The target is a sulfatase-modifying factor enzyme-like domain-containing protein from bacteria, and the chain modelled here may be one domain of a longer protein. Relatives in this family include enzymes that activate sulfatases.

Target sequence: MVANSPRHHRPSHNSSTAPTDCNLTPGGFAPIPSGWIVIGSANGQADEQPLHHVWIDAFEMAVFPVTHEAYGAFLVATGHPHPRGWGAPALSHPEQPVVGVSWHDAVAYCNWRSANGRPAQLPTEAQWERAARGRRHGRRYPWGDTIPDWVPNGGRGPLDGPWPVTLGEPNDFGLFGIAANIHEWCTNWHAVDFYERSPALNPSGPVSGVRRASRGGAWRHAITVSPVASRSKLDPTYRYTDFGFRLARSTPRSP

The site mixes several surfaces. Target strands supply W36, V38, H52, H53, V54 and W55; loops add A42, N43, P50, L51, the R135–G138 stretch and S198–L201; a short helical piece brings Y195, E196 and R197. It is rich in aromatic rings and histidines, with a basic patch at R135 and R136. The binder is a 64-residue helical miniprotein.

Starting design: MDIELLNLTAKERTKKAFGQLYQKLVLSKDPKAQEFKKLIDNEKDKDKKNEIYIKYYDYLEIDR

The predicted pose of the binder on its target:
């Protein structure tokens, strides 16, 4: 009999200190405050330039990517078609993020969750970058300018695939795996030149496009190629086994 | 919210925001701000200068 359960709780959850990031919102969402942020990279790829300031309204970001277990409940409830690689041992631990989902699959999940609770959606790229940077403008990675020791080389965690969503330490908004684990679908279209023409308030990408945006890099890549400012994109119909997603939702407003 | 930034282009917003940061550097008595100012004044590469501005921006946020 295995006395040491692999379902270990996060080390800081038993803290009684009220303001610690370990005691973030119940139900798996963290509040992300409104504010001006600097988007992009001065020395990155062409689509990361220019550096520019945008205002992002307050919102909530899911602490974890949508898990294999949570997506499984959606499949049972709706009969939605299975992700690519569903059932493969390396991709199917309940605590792994779901992968092999298209952008359309991710949106369908968001619609199902919205019908059964508060409205939820994929984040915009700007919301994602805001959340990943945390309380700093200049962080290279969600945890700072250096790669934490717990990040596996090449991103391959103990399951030879996506990491369990609880692996490692959260960023300073309390978000786990917001880099390196999976490419995360965002709601907006990608355009190489969007930053040059970005509006100042809550940018949501161009009105049309060919590929949907994604962020964060994935378990198959060295984290050094996936700093917070890095942008990616993919045909929204593709089901790659290193693409998944997490939810965002609006903060309720007082009348 | 700095309403003046809402109507500027992306490049104009960045120039104005970093100009405001530089003014804070000039007026600051903080020894750390003096270090940032020296780095900015001596840096000729625009991209490296922008990274120094961002580090100062983050330094100011820590004090809040």
């Amino acid at each position: 009999m295995v006395a040491n359960s692999p379902r270990h709780h996060r080390p800081s959850h038993n803290s009684s200190t009220a303001p610690t990031d370990c005691n973030l919102t119940p139900g798996g969402f963290a509040p992300i405050p409104s504010g001006w942020i600097v988007i992009g990279s001065a020395n990155g790829q062409a689509d990361e330039q220019p550096l520019h300031h945008v205002w992002i309204d307050a919102f909530e970001m899911a602490v974890f990517p949508v898990t294999h277990e949570a997506y499984g409940a959606f499949l049972v409830a709706t009969g939605h078609p299975h992700p690519r690689g569903w059932g493969a041992p390396a991709l199917s631990h309940p605590e792994q993020p779901v992968v092999g989902v298209s952008w359309h699959d991710a949106v369908a999940y968001c619609n199902w969750r919205s019908a059964n609770g508060r409205p939820a959606q994929l984040p915009t790229e700007a919301q994602w970058e805001r959340a990943a940077r945390g309380r700093r403008h200049g962080r290279r990675y969600p945890w700072g300018d250096t790669i934490p020791d717990w990040v596996p080389n090449g991103g391959r965690g103990p399951l030879d695939g996506p990491w369990p969503v609880t692996l490692g330490e959260p960023n300073d908004f309390g978000l786990f795996g917001i880099a390196a684990n999976i490419h995360e679908w965002c709601t907006n279209w990608h355009a190489v030149d969007f930053y040059e023409r970005s509006p100042a308030l809550n940018p949501s990408g161009p009105v049309s496009g060919v590929r949907r945006a994604s962020r964060g890099g994935a378990w198959r890549h060295a984290i050094t190629v996936s700093p917070v400012a890095s942008r990616s994109k993919l045909d929204p119909t593709y089901r790659y086994t290193d693409f998944g997603f997490r939810l965002a939702r609006s903060t309720p407003r007082s009348p | 919210m700095d309403i003046e930034l809402l109507n500027l282009t992306a490049k104009e917003r960045t120039k104005k925001a970093f100009g405001q940061l530089y003014q804070k550097l000039v007026l600051s008595k903080d020894p750390k701000a003096q270090e940032f100012k020296k780095l900015i004044d001596n840096e000729k590469d625009k991209d490296k200068k922008n990274e120094i501005y961002i580090k100062y921006y983050d330094y100011l946020e820590i004090d809040r």

In the starting model, binder residues M1, L5 and L6 cover the target's W36, with M1 also reaching W55. Helix 2 lies along H52 and H53, where binder R13 hydrogen-bonds to the backbone of H53 and S198. Helix 4 runs past A42, L51 and H137. Every structure and every verdict below is computed from a modelled interface, not measured at the bench. Each mutant is compared with the template, meaning the best-ranked design so far.

The first mutant joins D47→E + I62→L, and it is predicted to bind worse. In the template, D47 on helix 4 rests against the target's A42, while I62, near the end of that helix, makes only slight contact with R136. The mutant has no reliably placed interface, so its new contacts can't be read. The longer acidic side chain may fit less well beside small A42, but the two edits are not separated. The template stays.

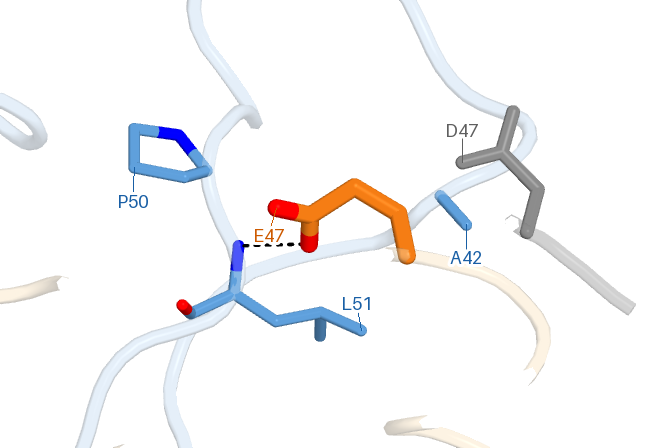
Close-up of D47→E, with the old side chain in gray, the new one in orange and target residues A42, P50 and L51 in blue. Dashes in these pictures mark polar contacts in a single prediction; the text counts only contacts that most of the models share.

Next come M1→Y + A17→G, and this pair also ranks lower. Y1 keeps the contacts with W36 and W55 and adds L201, so the N-terminus loses nothing visible. On helix 2, A17 sits against H53, and G17 has little left to touch it with. Y57 also loses its contact with H137. The missing side chain at 17 is a plausible cost, though the pair can't prove it. Neither edit is kept.

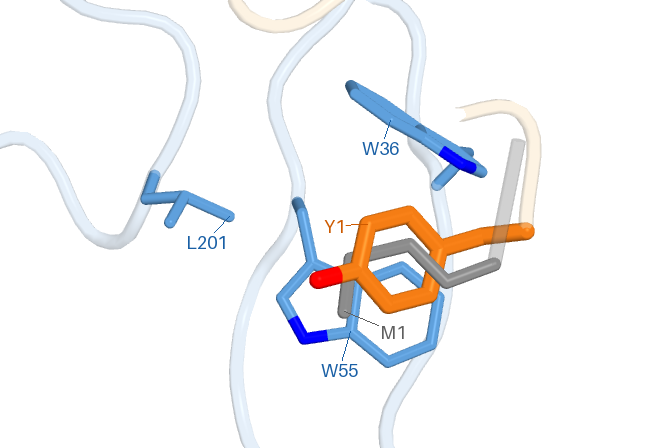
Close-up of M1→Y beside target residues W36, W55 and L201.

R13→Y + I62→L leaves predicted affinity about level with the template, so it is not carried forward. R13 gives up its hydrogen bonds to the backbone of H53 and S198 and its contact with A200; Y13 lies against W36 and H53 instead. L62 now rests on R136. M1 and L6 lose W36, while L5 gains L201 and A10 gains S198. An aromatic ring is a reasonable neighbor for W36 and H53, and here its gains and losses seem to balance.

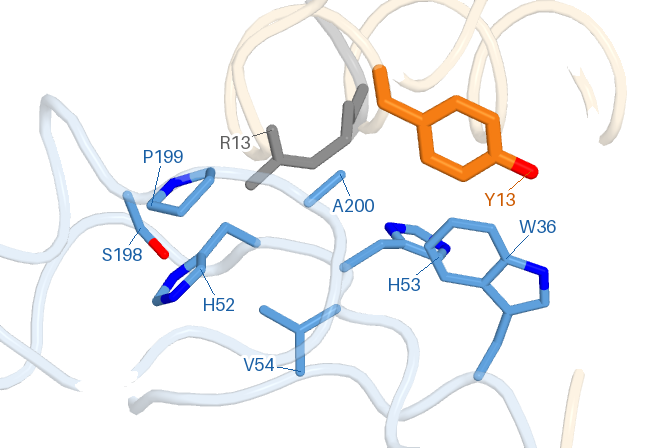
Close-up of R13→Y among target residues W36, H52, H53, V54, S198, P199 and A200.

D47→N + D58→E is strongly disfavored by the calculation. D58, on helix 4, is well used in the template: it touches R136 and H137 and hydrogen-bonds to the backbone of H137 and G138. With both edits the model finds no dependable pose. Glutamate keeps the negative charge but is longer, which may upset a closely fitted set of contacts. The result alone can't say which edit does the harm, and the template is unchanged.

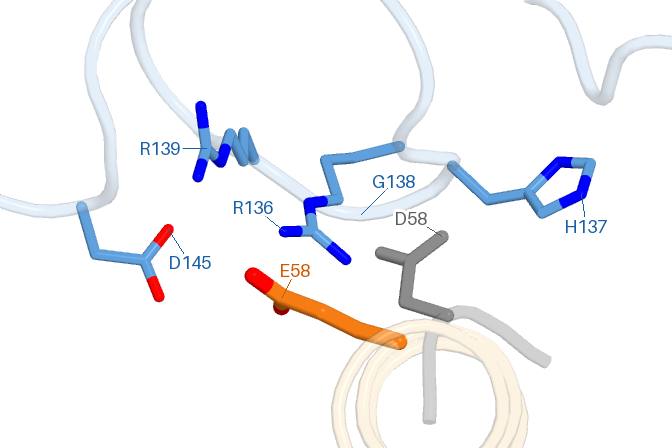
Close-up of D58→E near target residues R136, H137, G138, R139 and D145.

A17→I + D47→N is expected to help, and both edits enter the template. I17 still sits on H53, now with a larger greasy side chain. N47 keeps its place against A42 and adds hydrogen bonds to the backbone of A42 and to the side chain of N43. Elsewhere, R13 gains W36 and I54 gains V38, while N50 loses L51. An uncharged amide plausibly suits this polar loop better than an acid, but the credit belongs to the pair.

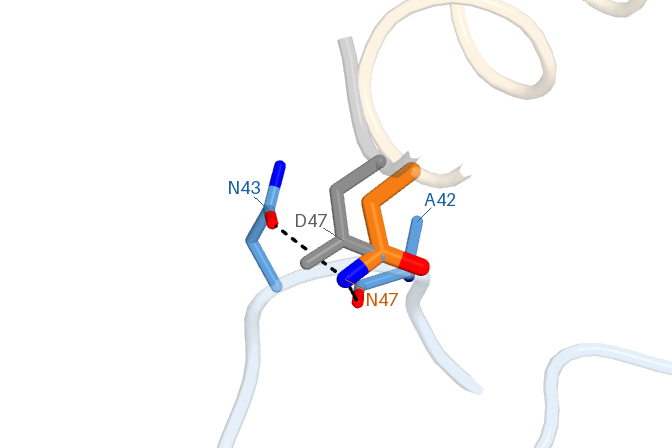
Close-up of D47→N beside target residues A42 and N43.

With that template, L5→K + I54→E sends predicted affinity down sharply. L5 covers W36 from helix 1, and I54 nestles among V38, L51 and H137 from helix 4. Both edits put a charge where a greasy side chain had been, and the modelled interface no longer holds together. Burying charge against nonpolar neighbors usually costs energy, so either edit could be to blame. Both are dropped.

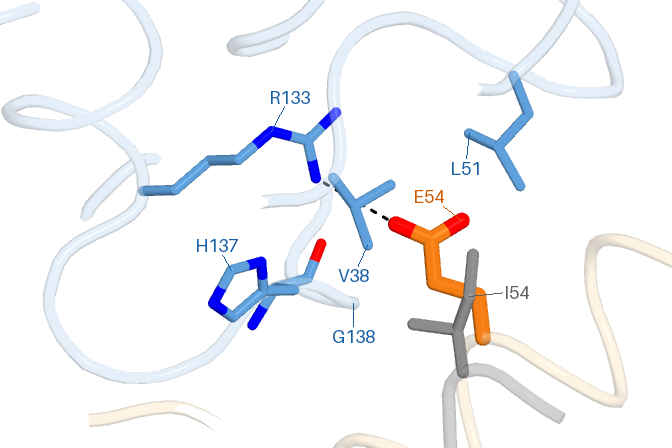
Close-up of I54→E among target residues V38, L51, R133, H137 and G138.

T14→V + E61→R fares just as badly, ranking far lower. T14 touches H53 and hydrogen-bonds to its side chain; valine is similar in size but can't make that bond. E61 has no steady partner in the template, yet turning it into arginine adds positive charge near a basic part of the target. No trustworthy placement survives, and the two effects remain tangled. The template holds.

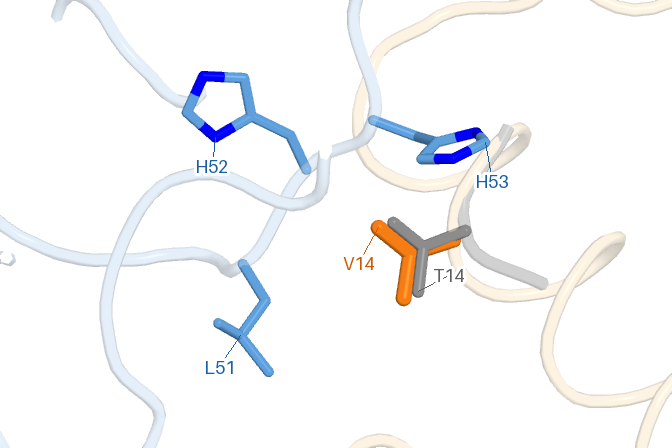
Close-up of T14→V beside target residues L51, H52 and H53.

A10→P is tested alone, and it is predicted to bind better. At the start of helix 2, A10 touches only H52. P10 keeps that contact and also reaches E196, R197 and S198, so it bridges the strand and the neighboring helix and loop. The broader nonpolar surface of proline is a likely reason. With no second edit involved, the gain belongs to this change, which joins the template.

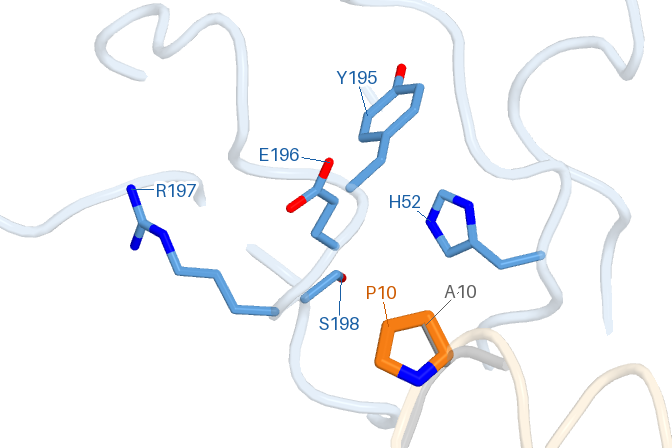
Close-up of A10→P beside target residues H52, Y195, E196, R197 and S198.

R13→Y returns, this time by itself, and the calculation marks it far down. In the current template R13 lies along W36 and A200 and hydrogen-bonds to the backbone of H53 and S198. Tyrosine leaves no confident interface to inspect. Losing the arginine's polar reach is a fair explanation, but the contacts don't show why the same edit, paired with I62→L, was neutral in the earlier template. Arginine stays.

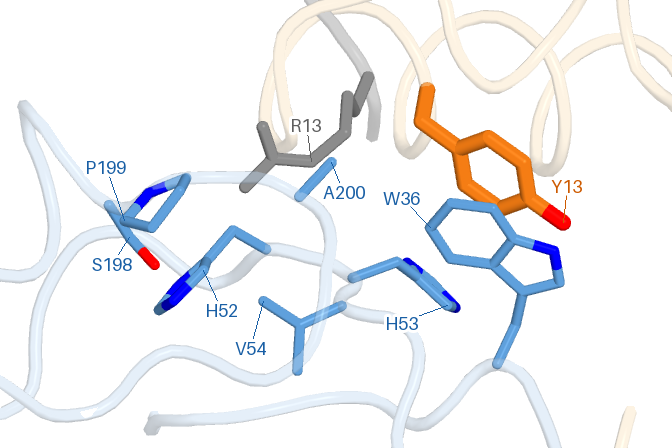
Close-up of R13→Y, tested alone, among target residues W36, H52, H53, V54, S198, P199 and A200.

Y57→E + R64→Q ranks higher, and both edits are carried forward. Y57 rests on H137; E57 trades that contact for a hydrogen bond to the side chain of H53. Nearby, D63 forms a salt bridge with R136, although R13 loses its bond to the backbone of S198. Residue 64 has no steady target contact before or after. An acidic side chain is a sensible partner for histidine, yet the pair leaves the share of each edit open.

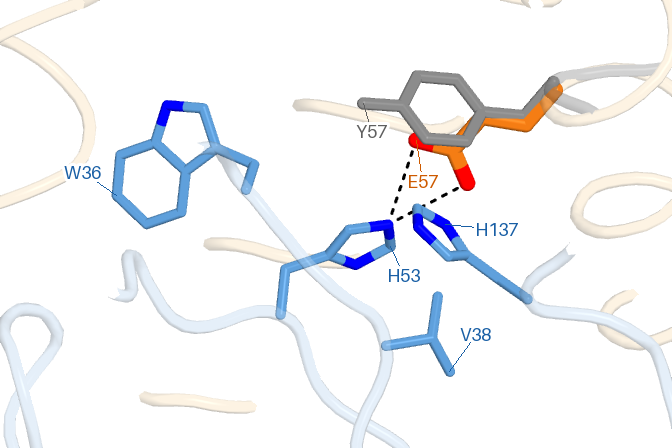
Close-up of Y57→E near target residues W36, V38, H53 and H137.

R13→F + I17→Q is predicted to be much worse. R13 still holds the backbone of H53 and lies on W36 and A200, while I17 covers H53. Phenylalanine can't replace the hydrogen bond, and glutamine puts a polar group where a greasy one had been. The mutant has no pose firm enough to read, so blame can't be divided. The template is unchanged.

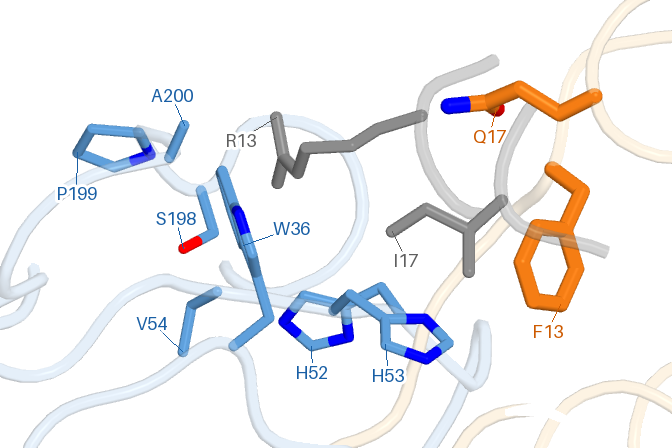
Close-up of R13→F and I17→Q, laid onto the earlier design's pose, with target residues W36, H52, H53, V54, S198, P199 and A200.

L6→I + R13→F also drops a long way in the ranking, but this time the contacts are visible. L6 sits on W36 and L201, and I6 holds neither steadily. F13 lies on W36 and H53 but has lost the hydrogen bond to the H53 backbone and the contact with A200. M1 loses W55 and K11 loses P50. Ring contacts at 13 evidently don't make up for the combined losses. Neither edit is kept.

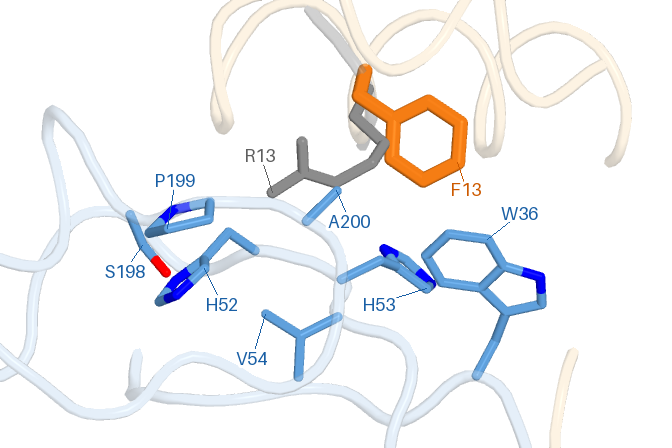
Close-up of R13→F, made together with L6→I, among target residues W36, H52, H53, V54, S198, P199 and A200.

L5→N, a single edit, hurts the prediction. The position still touches W36 afterward, so the list of contacts doesn't explain the drop. The likely issue is quality: a polar amide is a poorer match than leucine for a large aromatic surface. L5 remains.

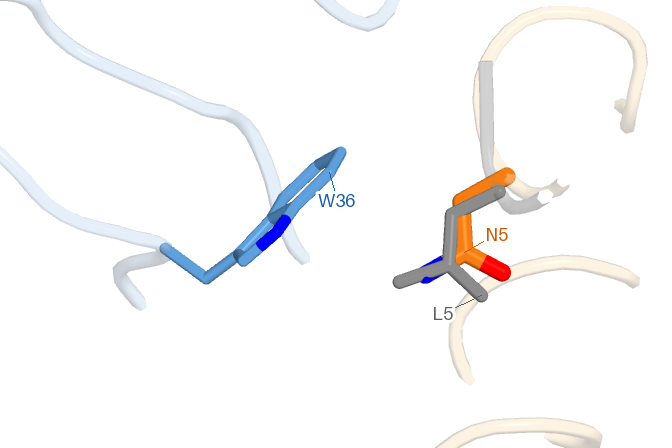
Close-up of L5→N beside target residue W36.

N50→T + K55→R is favored, and both edits join the template. N50 only grazes L51, whereas T50 sits against both A42 and L51. K55 gives up a salt bridge with D145, and R55 finds no steady replacement. Meanwhile E57 now touches H137 and E61 hydrogen-bonds to it. Threonine's small, partly nonpolar side chain seems well suited to A42 and L51, though the pair doesn't isolate its effect.

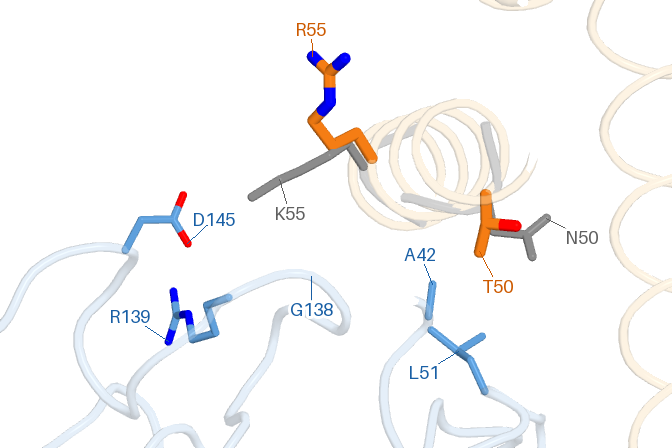
Close-up of N50→T and K55→R near target residues A42, L51, G138, R139 and D145.

R13→Y + N47→D falls far behind the template. Y13 hydrogen-bonds to W36 and touches W36 and H53, but the arginine's bond to the H53 backbone and its contact with A200 are gone. D47 keeps A42 and N43. R55 gains a salt bridge with D145, while P10 loses R197 and T14 loses its packing against H53. The new polar contacts don't offset the change, and the split between the two edits is unknown.

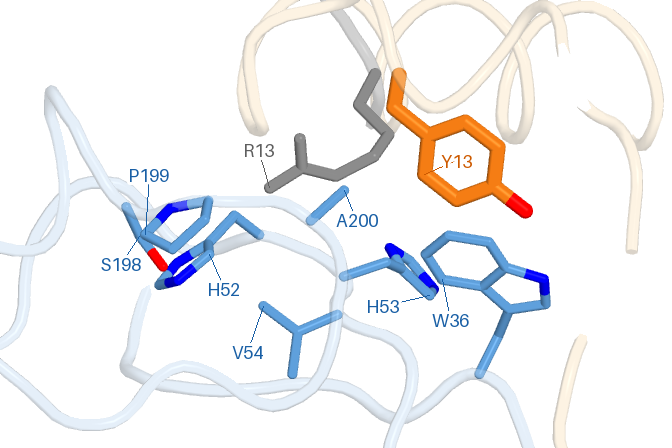
Close-up of R13→Y, made together with N47→D, among target residues W36, H52, H53, V54, S198, P199 and A200.

That was the last mutant, so the template from N50→T + K55→R is the overall best. It carries A10→P, A17→I, D47→N, N50→T, K55→R, Y57→E and R64→Q, and it is predicted to bind far better than the starting design.

Final design: MDIELLNLTPKERTKKIFGQLYQKLVLSKDPKAQEFKKLIDNEKDKNKKTEIYIRYEDYLEIDQ

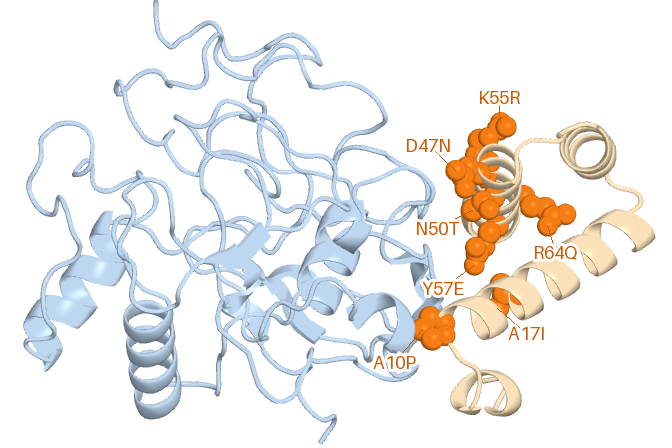
The whole final complex, with the target in pale blue, the binder in pale orange and the side chains that differ from the start as orange spheres.

What does this target want from a binder? The predictions favor a greasy N-terminal cluster, with M1, L5 and L6 covering W36 and its neighbors W55 and L201. Polar L5→N hurts even alone. On helix 2, proline at 10 is the clearest gain, reaching from H52 to the 195–198 stretch. Position 13 favors arginine, which pairs contact with W36 and A200 with a hydrogen bond to the H53 backbone; aromatic replacements do no better than break even, and tyrosine alone is costly in a later template. T14 appears useful for its hydrogen bonds to H53, and a greasy residue at 17 looks better than glycine or glutamine, though those tests were all paired.

On helix 4, the predictions favor asparagine at 47 beside A42 and N43, a small threonine at 50, and greasy I54 against V38 and H137. Acidic residues at 57, 58, 61 and 63 suit the histidines and R136, and D58 is best left at its original length. These helix 4 lessons come from paired edits, so they are leanings rather than proofs. Above all, avoid placing charge against the greasy surfaces, and avoid giving up the hydrogen bonds around H53 for extra ring contact.